A site built mostly from β-strands asks a binder to accommodate both a polar backbone and a mix of greasy and charged side chains. Here that site belongs to a putative HNH endonuclease from Skunavirus. Nothing below is measured: every structure and every effect on binding is computed.

Target sequence: MTKLRKFIKYKEKYMVSDDGEVWEIQKNNLKKKPLSKNNHGYLYTSINGKPLGVHRIVLEAFTGYSSEEIDHKDRNKANNCLSNLEYVSHKENVRRYNSKKVKWGDKEYNSLTEVALIVGEKTTGGISRRIKKGYKLRGMKIEFI

Starting minibinder: QELLKAHEKAAFKKYPGDLDAVLAAAKAGDTKKAKELLEKVFIKIVLDYLKLGNDSFDSGNFIKKYAQSRQ

In the starting model, binder residues 55 to 59 run alongside a target strand, with Asp55, Phe57 and Ser59 making backbone hydrogen bonds to target Lys9, Phe7 and Arg5, respectively. From the binder's third helix, Val46, Leu47 and Leu50 cover a patch around target Met15, Ile25 and Leu30, while Glu39 forms a salt bridge with target Arg5. This design is the first lead, and all mutations are in the binder.

Trial 1 pairs L47N with L50V, and predicted affinity stands below that of the current lead. On helix 3, Asn47 keeps target Asn29 and Leu30 and hydrogen-bonds to the latter's backbone, but gives up target Asn28, which binder Lys51 now meets. Val50 still reaches target Met15 and Ile25, while binder Val46 loses Met15. Thinner hydrophobic cover may outweigh the new bond, though neither mutation is tested alone.

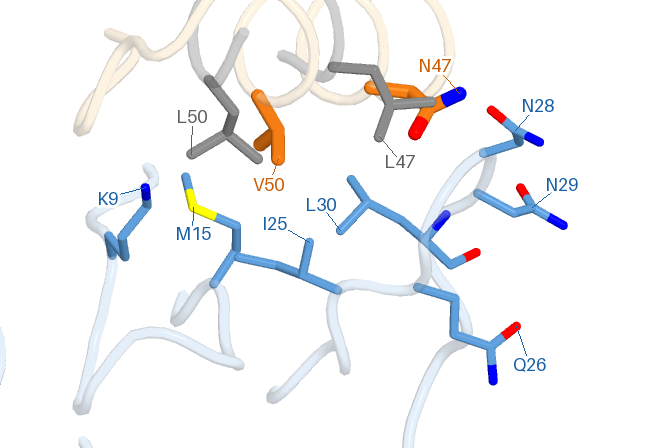
L47N and L50V near target Met15, Ile25, Asn28, Asn29 and Leu30, with old side chains gray, new ones orange and target residues blue. The close-ups each come from a single predicted structure, whose polar contacts are dashed; the description keeps to bonds found in a majority of the models.

In trial 2, I63P is predicted to disfavor binding strongly. Ile63, in helix 4, has no lasting contact with the target, yet the variant cannot be placed reliably. Proline lacks a backbone NH and probably disrupts the helix that follows the binder's pairing strand.

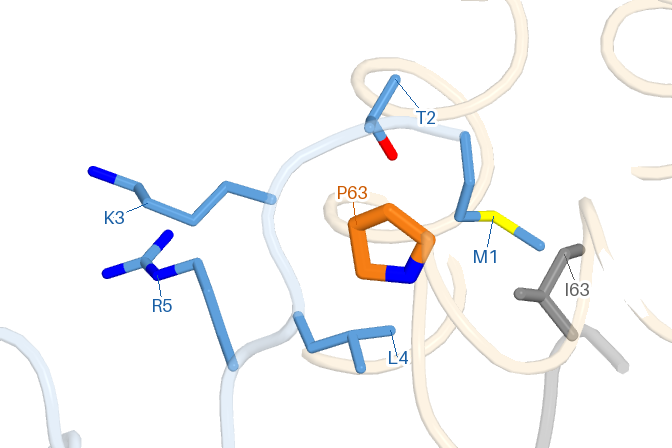
I63P, overlaid on the earlier design's pose, with target Met1 through Arg5.

For trial 3, D58Q, the computed effect on binding is highly unfavorable. Asp58 lies in the binder's strand against target Lys6, and with glutamine no dependable bound arrangement emerges. A negative charge may matter beside this basic stretch, although the modelled contact is not a salt bridge.

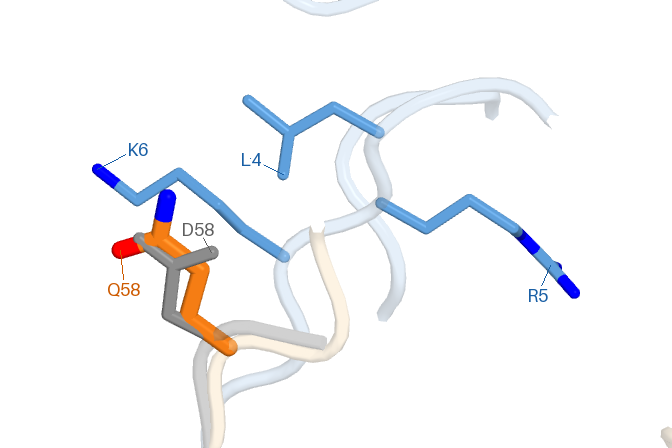
D58Q beside target Leu4, Arg5 and Lys6.

Trial 4 makes I63R, and modelled affinity falls below the current lead's. Arginine grazes target Met1, where isoleucine had no regular partner. Together with the proline result, this suggests that Ile63 supports the binder's own fold.

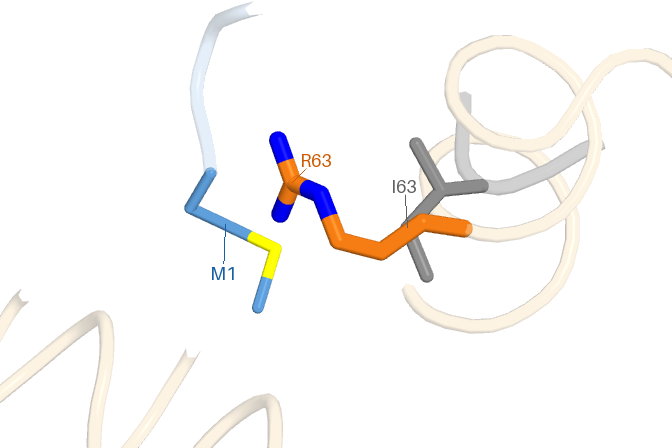
I63R with target Met1.

In trial 5, S59W is about binding-neutral in the prediction and is not kept. At the start of helix 4, tryptophan preserves the backbone pairing with target Arg5 but loses serine's additional hydrogen bond to that residue's backbone. The extra bond appears dispensable.

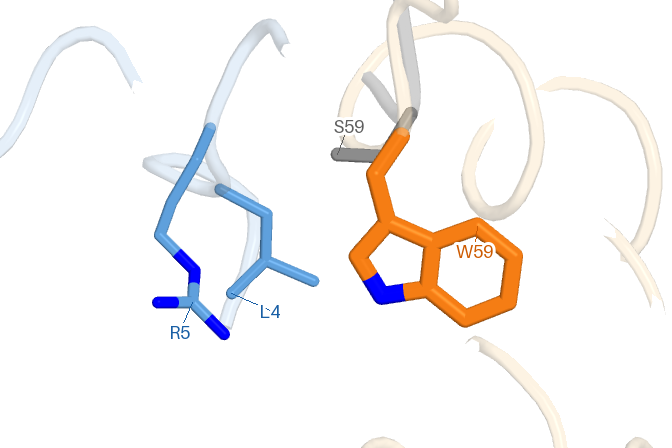
S59W next to target Leu4 and Arg5.

Trial 6, N54I, has a favorable predicted effect on binding and becomes the current lead. Position 54 is in the loop before the binder's strand, and neither side chain holds a contact with the target. The contacts leave this gain unexplained.

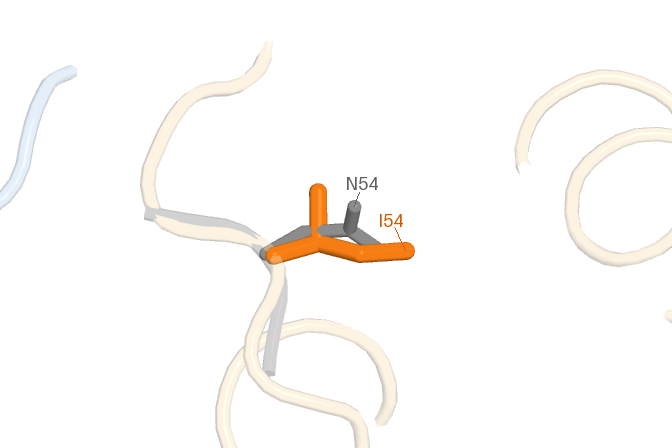
N54I, with no target residue near enough to draw.

After K51E in trial 7, expected affinity is roughly level with that of the current lead. Lys51 on helix 3 only brushes target Asn28, and glutamate has no persistent partner. So peripheral a position seems to tolerate either charge, and lysine stays.

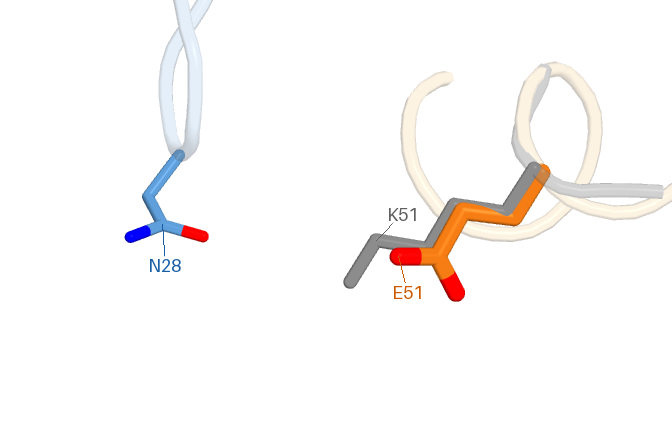
K51E with target Asn28.

Applied to the current lead in trial 8, F42T favors binding in the model and is carried forward. Phe42 on helix 3 made no consistent target contact, whereas Thr42 rests against target Phe7. The smaller side chain may let the helix settle more comfortably against that ring.

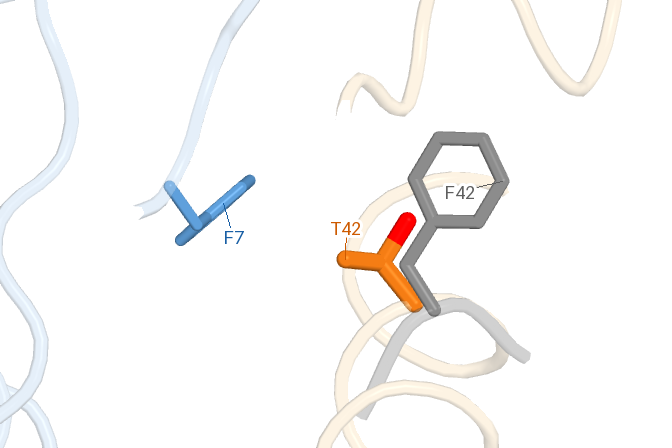
F42T beside target Phe7.

Trial 9 combines T42F with G60M, and the computed effect on binding is unfavorable. The restored Phe42 touches target Phe7 just as threonine did, so that contact alone cannot explain trial 8. In helix 4, Met60 leans on target Leu4, where glycine only skimmed Leu4 and Arg5. Undoing F42T could account for the loss, leaving methionine's share unknown.

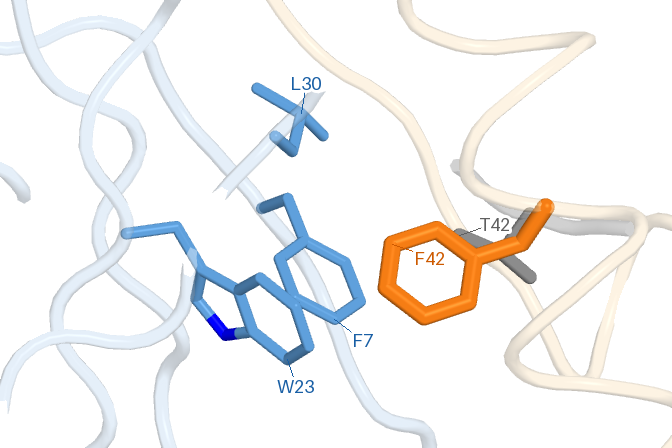
T42F with target Phe7, Trp23 and Leu30.

With I43T in trial 10, predicted affinity stays about even with the current lead's. Both side chains reach target Leu30 from helix 3. Threonine is β-branched like isoleucine and retains a methyl group, which may suffice here. The lead keeps Ile43.

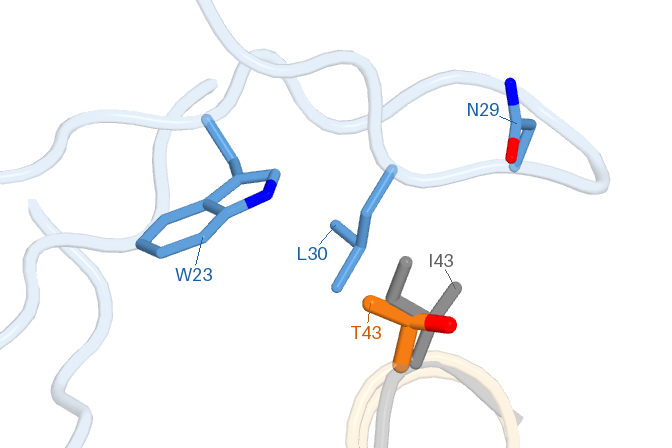
I43T near target Trp23, Asn29 and Leu30.

In trial 11, D58L is expected to disfavor binding sharply. Aspartate lay against target Lys6, and the leucine variant has no trustworthy placement. Both a polar and a greasy neutral replacement now fare badly, which points to a need for aspartate's charge or its particular shape.

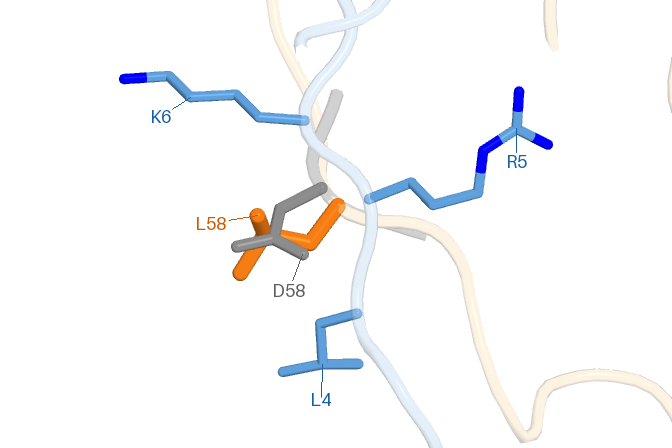
D58L beside target Leu4, Arg5 and Lys6.

For F57V in trial 12, the modelled effect on binding is strongly unfavorable. The strand's backbone hydrogen bond to target Phe7 survives, so the contacts do not explain the drop. Phe57 also lay against that residue in the starting model, and its ring may fill space that valine cannot.

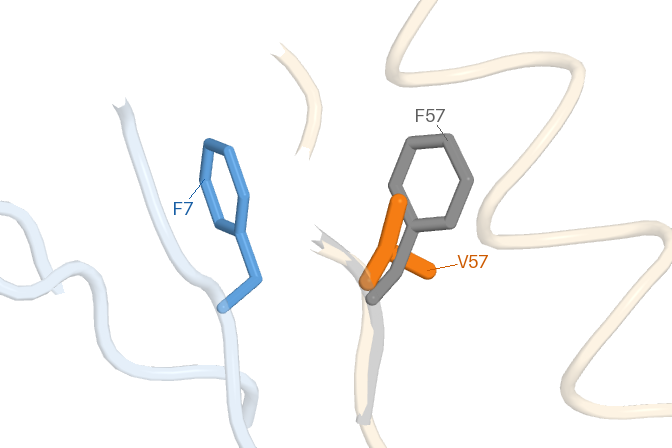
F57V opposite target Phe7.

Trial 13 makes F57P, and predicted affinity ends far below the current lead's. Phe57 paired with the backbone of target Phe7, whereas this variant finds no convincing bound position. Proline cannot donate a backbone hydrogen bond and fits poorly in a paired strand, a likely cost on top of losing the aromatic ring.

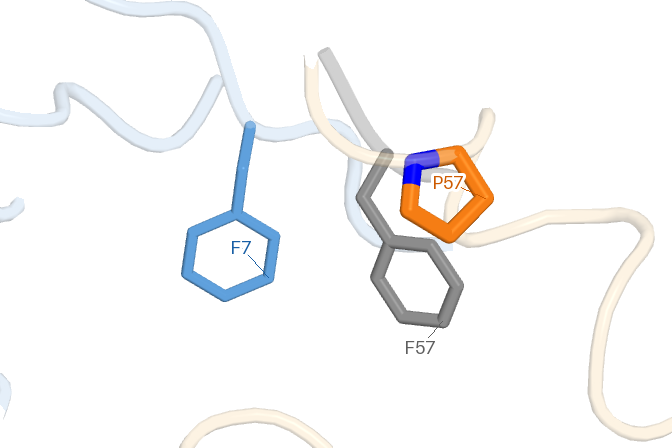
F57P, overlaid on the earlier design's pose, with target Phe7.

In trial 14, L3P and K35A together are predicted to favor binding, and both enter the current lead. Position 3, in a loop, has no regular target partner before or after. On helix 3, Ala35 drops lysine's glancing contact with target Thr2. Removing a positive charge near the target's basic N-terminus might help, but the contacts give no clear reason and neither mutation can be credited alone.

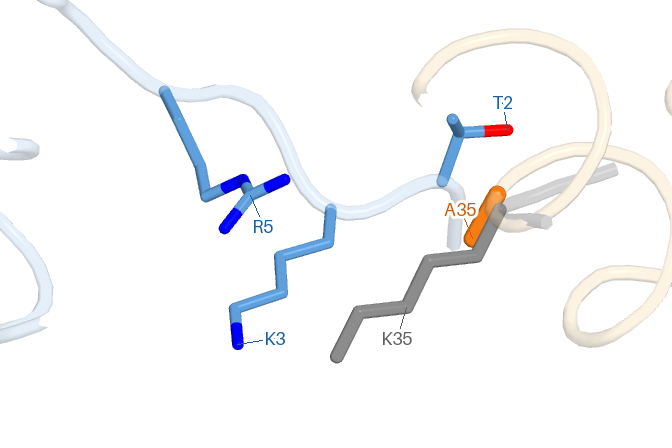
K35A near target Thr2, Lys3 and Arg5.

Trial 15 joins L50M and G60W, with a highly unfavorable computed effect on binding. Met50 keeps leucine's contacts with target Met15 and Ile25. Trp60 presses against target Met1 and Leu4, replacing glycine's faint touch on Leu4 and Arg5. Bulk there may crowd the end of the paired strands, or flexible methionine may fit less well; the trial cannot separate the two.

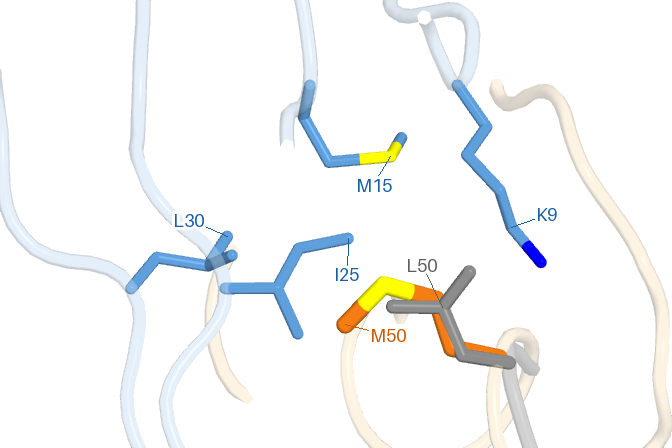
L50M among target Lys9, Met15, Ile25 and Leu30.

After L47F in trial 16, modelled affinity stands below that of the current lead. Phe47 retains target Asn28, Asn29 and Leu30 and adds Lys27. Binder Leu50 gains target Lys9 and binder Phe57 settles against target Phe7, but binder Glu39 loses target Trp23. The larger ring may shift helix 3 into a poorer fit despite the added contacts.

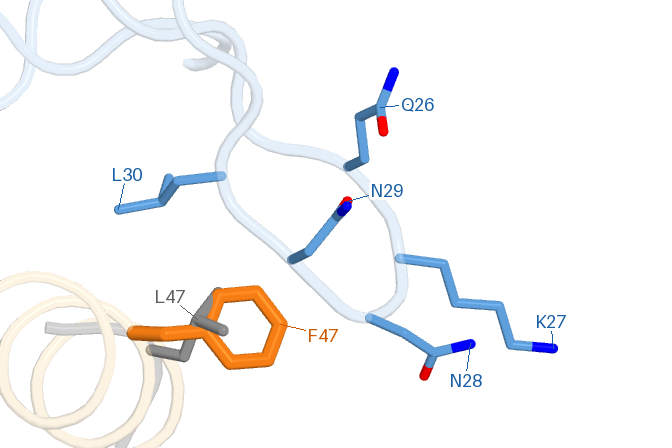
L47F along target Gln26 through Leu30.

The best design overall is the lead from trial 14, carrying L3P, K35A, F42T and N54I. It is predicted to bind far better than the start, and its interface is modelled with confidence.

Final sequence: QEPLKAHEKAAFKKYPGDLDAVLAAAKAGDTKKAAELLEKVTIKIVLDYLKLGIDSFDSGNFIKKYAQSRQ

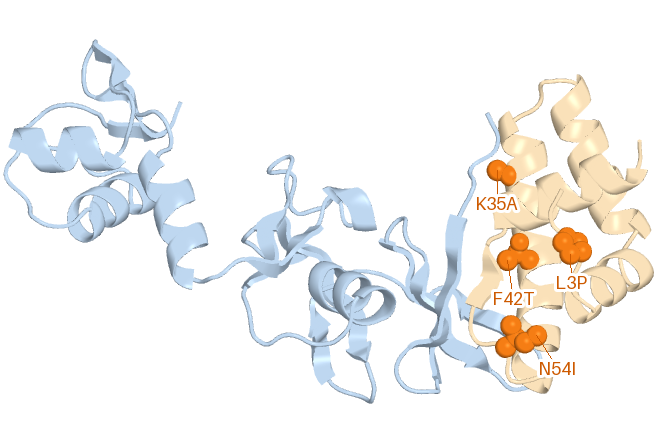
The final complex, with the target pale blue, the binder pale orange and the side chains changed by L3P, K35A, F42T and N54I as orange spheres.

The predictions favor a binder that combines strand pairing with a closely fitted helix. Binder positions 55, 57 and 59 bond to the backbone of target Lys9, Phe7 and Arg5, with Asp55 adding a salt bridge to Lys9. Along this stretch, phenylalanine is strongly preferred at 57 and aspartate at 58, while 59 tolerates even tryptophan.

On helix 3, the preferred design places a small threonine at 42 against target Phe7, and aliphatic side chains at 43, 46, 47 and 50 over target Met15, Trp23, Ile25 and Leu30, though threonine also serves at 43. Binder Glu39, never varied, bridges target Arg5 and Lys32 despite lying near target Glu21. Away from the contacts, the predictions favor isoleucine at binder positions 54 and 63, and Pro3 together with Ala35. They argue against proline at 57 or 63, valine at 57, neutral replacements at 58, arginine at 63 and phenylalanine at 47. On the evidence of paired mutations only, they also discourage replacing binder Leu50 or adding bulk at Gly60.